How does an antibody grip a surface that mixes greasy leucines with long, flexible, charged side chains, many of them arginines? Nonpolar groups gain from being buried, while charges pay for leaving water unless they find a partner. That is the problem posed by this site on a nucleotidyltransferase domain-containing protein from Synechococcales. Every structure and outcome here is a computed prediction, untested by experiment.

The target sequence: MAPLDPHHAVLRRQWAAEVRQLEQRRLQLLSAAAEAAGCLRRRWPCLKEVWLFGSVLESKRFRRHSDIDLAVEGLAPADQSEAMGLVEQVLDRNLETAGEPGCSIDLVRLEDLDPHWRQRIRQRALQLA

The starting antibody Fv: VH: DVQLQESGPSLVKPSQTLSLTCSVTGDSISSGDWSWIRKFPGNRLEYMGFVNSSGYTDYNPSLKSRISITRDTSKNQYYLDLNSVTTEDTATYYCANDDLMYWGQGTLVTVSA VL: DIVLTQSPATLSVTPGNSVSLSCRASQSVEMSLHWYQQKSHESPRLLIKYIKFRLSGIPSRFSGSGSGTDFTLSINSVETEDFGMYFCQQDRNLPYTFGGGTKLEIK

Here is the predicted structure of the unmutated complex.
């Protein structure tokens, strides 16, 4: 067995640290999204379901710039802008506390999607609230 | 929808190589991680390892001297080879996608003289 | 390896009653603890990821809780379709590991 090259060993440790930090961010965003879902339900008690989907659920596809993708059922179209703002406030607070950069949010109403797309989202989605 | 199906022999003799195929439909194995898991008599589950989109593999250390997971992206299939089997390798073998959300139906492989 | 210890090994319950299944990890898995159901002659079915988040189609009577090393799967008002094996699984560290399972059976 050839001895380890010190330069390669340093690069491997740095890369391993970056992978761990990215995974930490992914799990922190998942936790923050769950908190945001709770806030949404308190603001709109008639919401039926709040789902998390997209790359945040896939550690191999998640990147530092990845969005948080949420789907909701039972939110009126007129309330969508306020709901997105509420989610942004929760995520911003959590990321600022952790010293992490901000994250973009996509929030969709399941009622606005065709049935096929709704089913595709739900197949891999996690119910947050 | 993603579907996985295991195929291969149901009986293997001790000291031989156990070879299984997982056929995947509804997704491309060129992306993601693709895993093998086995369930022993008595309901113990063991994660065996995976192959990722780049062909990189990572194996359970208990198996790493005997296991090989490979793939053929043109057939959308990936494979398990387990060398030098003993009766302790008798189990139901499952293939599964990353996150272990979609599983094949499982195939029982008996190792017996 | 991270050992996941499930208890009890077998849980007998009358439909309509509630139960709790325990999973204890030998070291912290943080939130990377997931729950599976396996009925006779079926493949494992993922119920809950990351301690408490249900997948689509999983009834609300299933819920998860815990943190770090101690985790619980709760089934409120067990139905006849719920009988079978339940496994916890961690993917915090390689090799990924499963608990030994809890068999939920009719009393």
């Amino acid at each position: 067995m050839a001895p380890l090259d010190p330069h390669h060993a340093v690069l491997r440790r740095q890369w391993a640290a970056e992978v761990r930090q990215l995974e930490q961010r992914r799990l922190q965003l998942l936790s923050a999204a769950a908190e945001a879902a709770g806030c949404l339900r308190r603001r709109w008690p008639c919401l039926k379901e709040v789902w998390l989907f997209g790359s945040v659920l896939e550690s191999k596809r998640f990147r530092r710039h990845s969005d948080i993708d949420l789907a909701v059922e039972g939110l009126a179209p007129a309330d969508q802008s306020e709901a997105m703002g509420l989610v942004e406030q929760v995520l911003d607070r959590n990321l600022e506390t952790a010293g992490e950069p901000g994250c973009s949010i996509d929030l969709v109403r399941l009622e606005d999607l065709d049935p096929h797309w709704r089913q595709r989202i739900r197949q891999r989605a996690l119910q947050l609230a | 929808d993603v579907q996985l199906q295991e195929s291969g022999p149901s009986l293997v003799k001790p000291s031989q190589t156990l070879s299984l195929t997982c056929s995947v439909t509804g997704d491309s194995i060129s992306s993601g991680d693709w895993s093998w898991i086995r369930k022993f008599p008595g309901n113990r589950l063991e994660y065996m390892g995976f192959v990722n989109s780049s062909g990189y593999t990572d194996y359970n250390p208990s198996l790493k001297s005997r296991i090989s997971i490979t793939r053929d992206t043109s057939k959308n299939q990936y494979y398990l080879d387990l060398n030098s089997v003993t009766t302790e390798d008798t189990a139901t073998y499952y293939c599964a996608n990353d996150d272990l959300m979609y599983w094949g139906q499982g195939t029982l492989v008996t190792v017996s003289a | 390896d991270i050992v996941l210890t499930q208890s009890p090994a077998t849980l007998s319950v009358t439909p309509g009653n509630s139960v709790s299944l325990s999973c204890r990890a030998s070291q912290s898995v943080e939130m990377s603890l997931h729950w599976y159901q396996q009925k006779s002659h079926e493949s494992p079915r993922l119920l809950i990821k990351y301690i408490k988040f249900r997948l689509s189609g999983i009834p609300s009577r299933f819920s998860g809780s815990g943190s770090g090393t101690d985790f619980t799967l709760s089934i409120n008002s067990v139905e006849t379709e719920d009988f079978g094996m339940y496994f916890c699984q961690q993917d915090r560290n390689l090799p990924y590991t499963f608990g030994g399972g809890t068999k939920l059976e009719i009393k």

Binder residues carry HC (heavy chain) or LC (light chain), and unlabelled residues belong to the target. Numbering runs sequentially along each chain and follows no antibody scheme.

What does LC R54K do to the starting design? The arginine, in CDR-L2, makes a backbone-to-backbone hydrogen bond with Q127 on a target strand.

Result: Predicted affinity increases, and the mutation is kept. Lysine retains both the backbone bond and the positive charge, while LC M31 loses touch with L27. These contacts do not explain the gain.

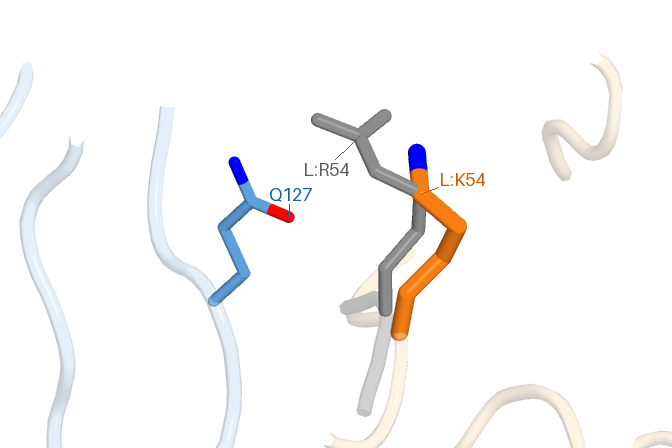
LC R54K beside Q127, with the old side chain in gray, the new one in orange and target residues in blue. These views use one predicted model apiece and draw its polar contacts as dashes; the text follows the consensus of the predictions, so the two can differ.

What about LC K54L? This puts a branched, nonpolar side chain on the residue whose backbone pairs with Q127.

Result: The variant falls far behind the best design so far in the prediction. The backbone bond survives, so the cause is unclear. Arginine and lysine both fare better here, suggesting a preference for a polar or positive side chain.

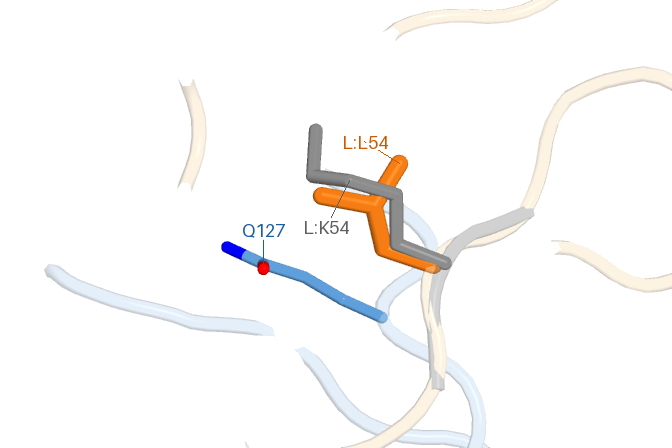
LC K54L beside Q127.

How do HC D99S and LC F53L fare together? HC D99, in CDR-H3, forms a salt bridge with R124, and the LC F53 ring lies against L30, A34, L126 and L128.

Result: The modelled interaction gets much weaker. The serine finds no lasting partner, and the leucine reaches only L126 and L128, leaving the helix residues L30 and A34. Either the lost charge pair or the reduced nonpolar cover could be responsible.

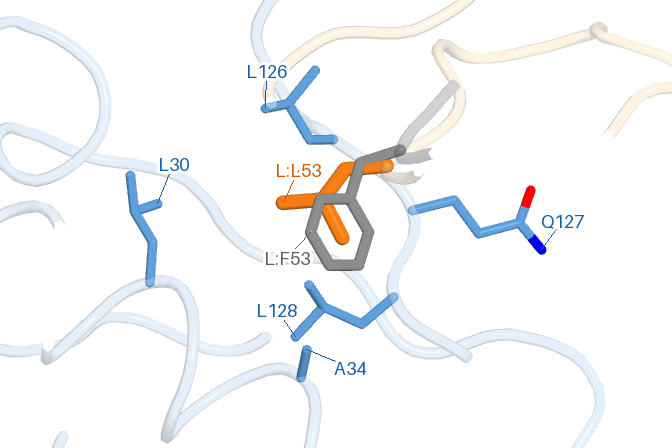
LC F53L with L30, A34, L126, Q127 and L128.

What happens with two new acids, HC M101D and LC R92D? HC M101 rests against R124, while LC R92 sits near the like charge of R20.

Result: Predicted affinity decreases. Neither aspartate makes a steady target contact. Removing a possible repulsion may not make up for losing the methionine's packing, though the pair cannot be separated. An acid near arginines does not automatically form a salt bridge.

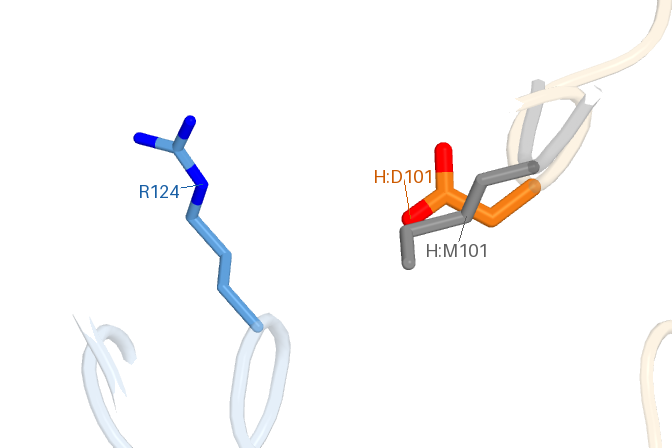
HC M101D beside R124.

Does HC S31M change anything? This CDR-H1 serine only grazes K60, in a target loop.

Result: The prediction hardly moves, and the serine stays. Methionine merely brushes R61, probably burying too little surface to matter.

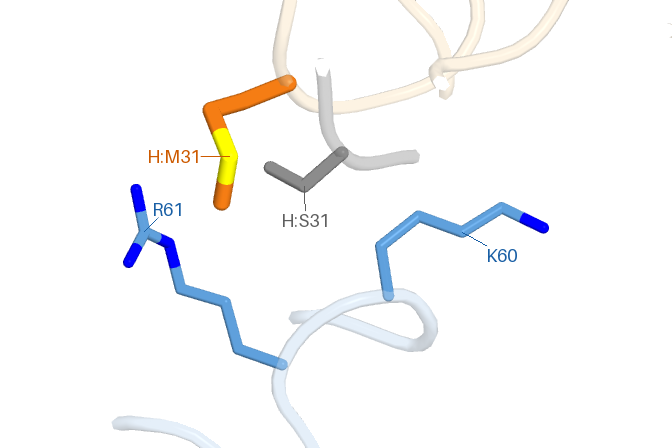
HC S31M with K60 and R61.

And what of a ring in the same spot near K60, through HC S31Y?

Result: Again, predicted affinity is about the same. Tyrosine also just skims R61. With such different side chains performing alike, the position seems to lie on the fringe of the interface.

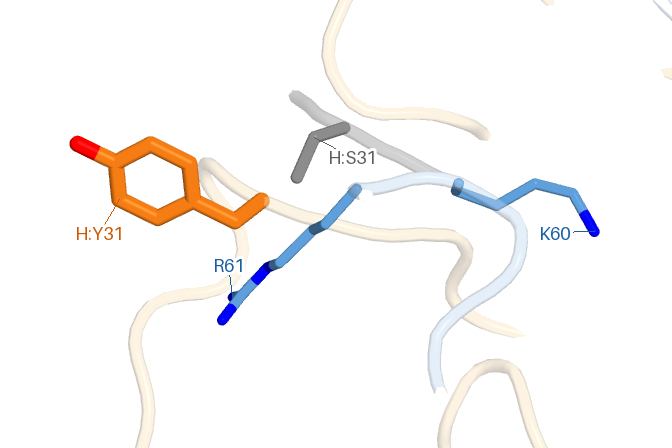
HC S31Y with K60 and R61.

What follows from pairing HC S53Y with LC L55G? HC S53, in CDR-H2, has no steady target contact, and LC L55 leans on L126.

Result: The pair comes out ahead in the prediction, and both mutations are carried forward. The tyrosine lies against R61 and hydrogen-bonds to R63, while the glycine only lightly meets W51, A125 and L126. Elsewhere, HC D27 gains salt bridges with R120 and R124, and the HC V2 backbone bonds to Q123. The ring may add grip, or removing the leucine may let the antibody settle differently; neither is tested alone.

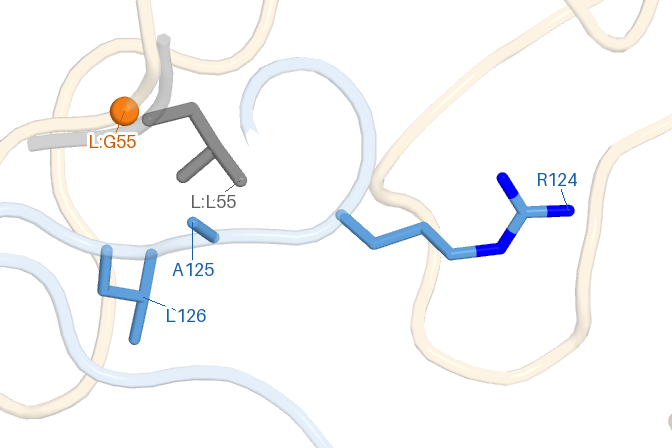
LC L55G with R124, A125 and L126.

What if two tyrosines are exchanged, through HC Y53H and LC Y50F? HC Y53 contacts R61 and R63. LC Y50 hydrogen-bonds to R26 and nestles among L27, L30 and L126.

Result: Predicted affinity drops sharply. Histidine holds no steady contact. Phenylalanine touches R26, L30 and L126, but has no hydroxyl for the hydrogen bond. The HC D27 bridge to R120 also disappears. Either tyrosine, or both, may matter for combining a broad ring with a polar tip.

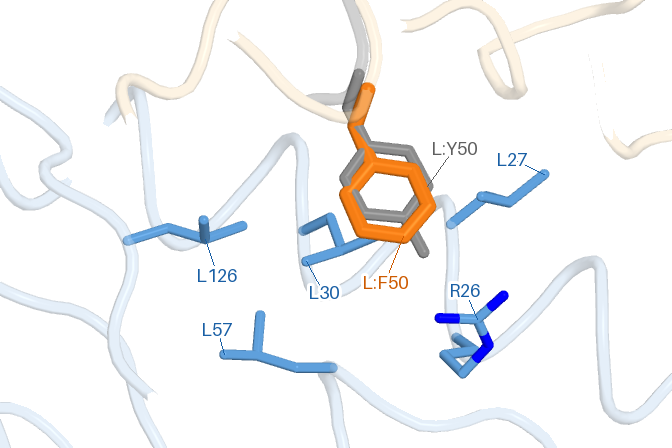
LC Y50F with R26, L27, L30, L57 and L126.

How does the interface respond to HC M101F and LC F53Y? HC M101 now touches R124, A125 and L126, and LC F53 covers L30, A34, L126 and L128.

Result: The modelled interaction gets stronger, making this the best design so far. HC F101 keeps the methionine's contacts and also reaches L57, while LC Y53 covers the same patch as before. HC D98 meets K60, and HC D99 takes over from HC D27 in bridging to R124. Fuller nonpolar packing is a plausible reason, though the credit belongs to the pair.

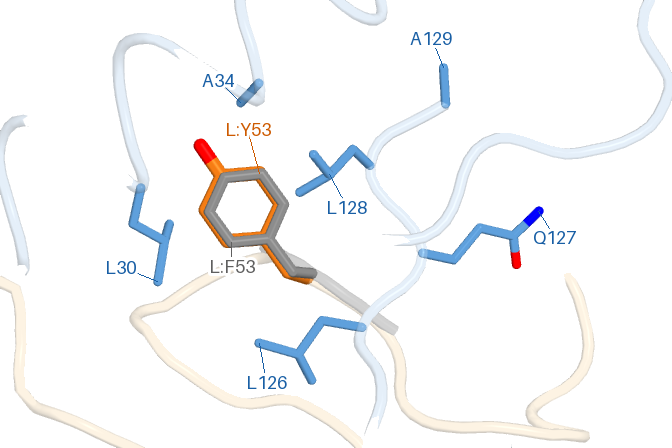
LC F53Y with L30, A34, L126, Q127, L128 and A129.

What do the charged substitutions LC Y50K and LC Y53E bring? The two rings they replace cover L27, L30, A34, L126 and L128, with LC Y50 also bonded to R26.

Result: This variant lands far behind in the prediction, and the model cannot place it on the target with confidence. There are no reliable new contacts to read. Charges are likely poor substitutes for rings over so greasy a patch.

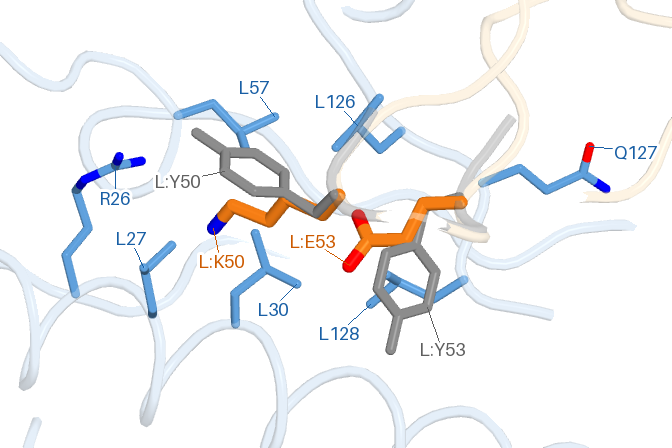
LC Y50K and LC Y53E, laid onto the earlier design's pose, with R26, L27, L30, L57, L126, Q127 and L128.

What does HC D27N do? The aspartate lies against R120 and forms a salt bridge with it.

Result: Predicted affinity is essentially unchanged, so the aspartate remains. Asparagine hydrogen-bonds to R120 instead, suggesting that a neutral polar partner is enough here.

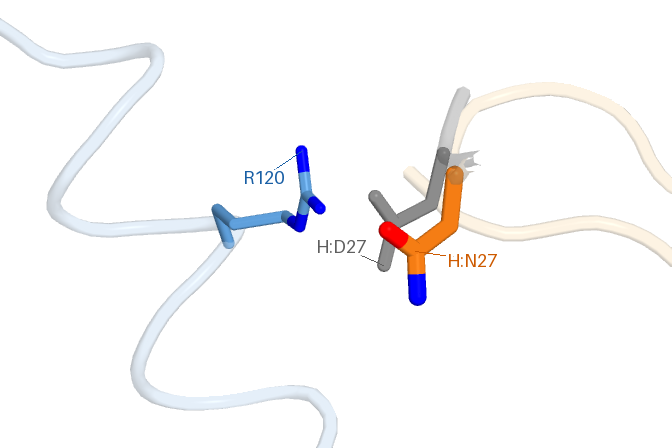
HC D27N beside R120.

Where do HC F50D and LC G55A lead? HC F50 rests against K60, and LC G55 sits just within reach of W51, A125 and L126.

Result: The prediction is about level, and neither mutation is kept. HC D50 and HC D58 both form salt bridges with K60, but LC Y96 loses its hydrogen bond to that lysine. Alanine makes the same faint contacts as glycine. The new charge pairs may only repay the lost contacts and the cost of shedding water.

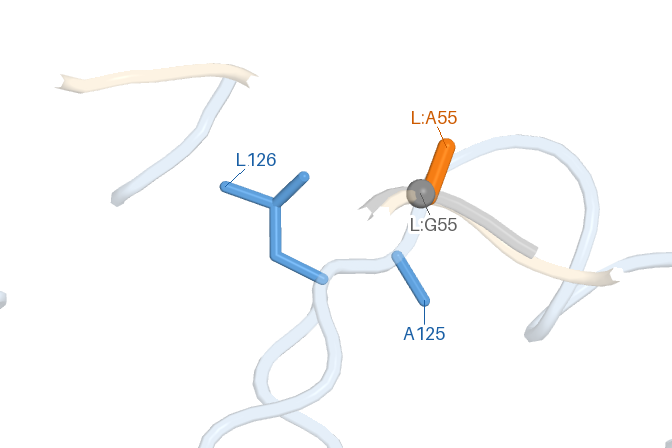
LC G55A with A125 and L126.

What if LC G55A comes with LC N93L instead? The glycine again starts from its light contacts, and LC N93, in CDR-L3, has no steady partner on the target.

Result: The modelled interaction holds steady, and the design stays as it was. The leucine finds no partner either, and alanine still only grazes the target. Taken with the previous round, this suggests that a methyl group is tolerated at LC 55.

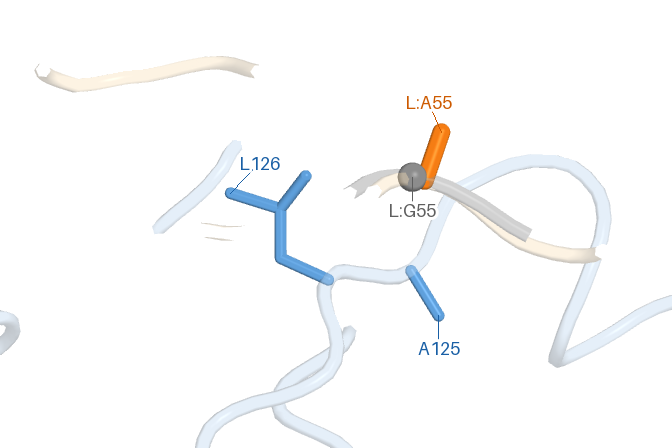
LC G55A, from its pairing with LC N93L, with A125 and L126.

How do the bulkier LC Y50W and LC G55F behave? LC Y50 bonds to R26 amid L27, L30 and L126, while LC G55 has no side chain to press against its target neighbours.

Result: Predicted affinity decreases steeply. Tryptophan adds L57 but loses the R26 bond, and phenylalanine meets Q123, R124 and L126. Meanwhile HC Y53 leaves R61, HC D98 leaves K60, and HC D99 loses its bridge to R124. The added bulk may nudge the heavy chain out of position.

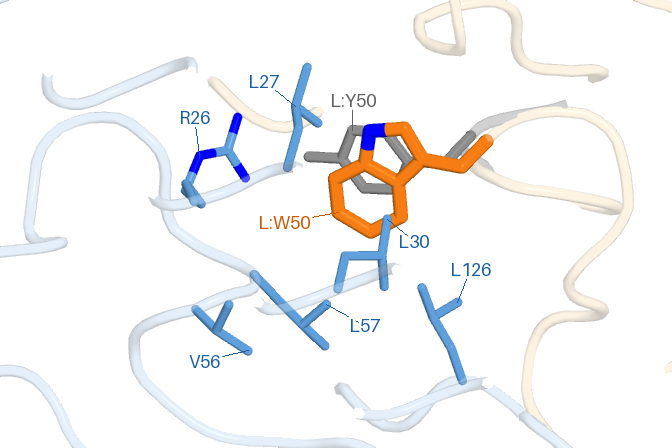
LC Y50W with R26, L27, L30, V56, L57 and L126.

What is the effect of LC E30H? This CDR-L1 glutamate has no consistent contact with the target.

Result: There is no appreciable change in predicted affinity, and the mutation is not kept. Histidine only brushes L27, so this position also appears peripheral.

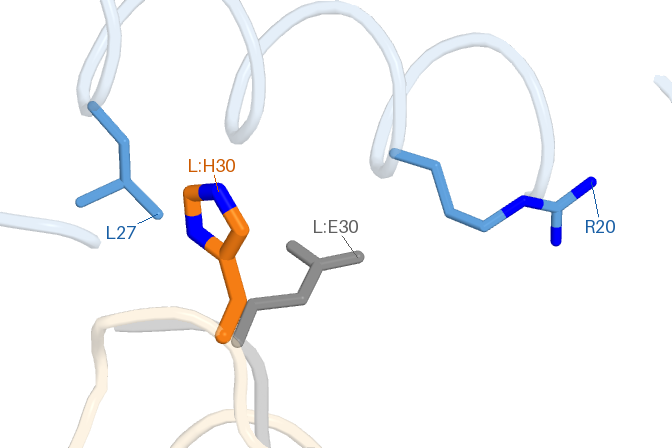
LC E30H with R20 and L27.

The best design overall comes from round 9 and carries HC S53Y, HC M101F, LC F53Y, LC R54K and LC L55G. It comes out far ahead of the start in the prediction, with a confidently modelled interface.

Its sequence: VH: DVQLQESGPSLVKPSQTLSLTCSVTGDSISSGDWSWIRKFPGNRLEYMGFVNYSGYTDYNPSLKSRISITRDTSKNQYYLDLNSVTTEDTATYYCANDDLFYWGQGTLVTVSA VL: DIVLTQSPATLSVTPGNSVSLSCRASQSVEMSLHWYQQKSHESPRLLIKYIKYKGSGIPSRFSGSGSGTDFTLSINSVETEDFGMYFCQQDRNLPYTFGGGTKLEIK

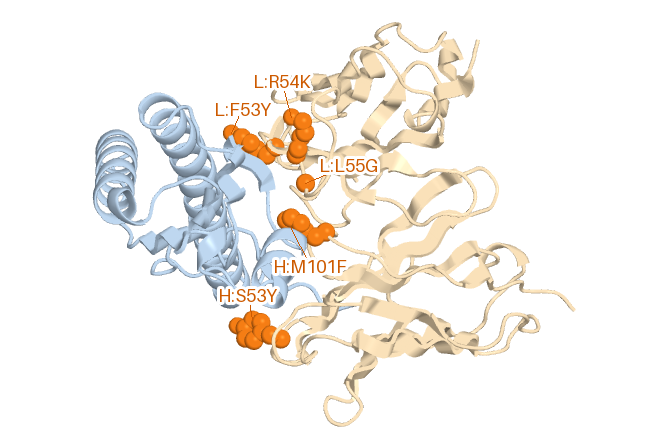
The final complex, with the target in pale blue, the binder in pale orange and side chains that differ from the start as orange spheres.

What does this target want from a binder? The predictions favor aromatic cover for the nonpolar patch around L30 and L126: tyrosine at LC 50, which also bonds to R26, tyrosine at LC 53, and phenylalanine at HC 101, reaching L57. Alongside, they favor lysine at LC 54, whose backbone pairs with Q127, and a small glycine or alanine at LC 55.

On the charged rim, the favored design sets HC Y53 against R61, HC D98 against K60 and HC D99 against R124, while R120 accepts aspartate or asparagine at HC 27. Much of this evidence comes from paired mutations, so individual roles remain inferences. The predictions argue against leucine at LC 54, and against combinations that put charges on the leucine patch, shrink its aromatic cover, replace LC Y50 or crowd LC 55. Extra salt bridges to K60 and changes on the fringe bring no clear predicted gain.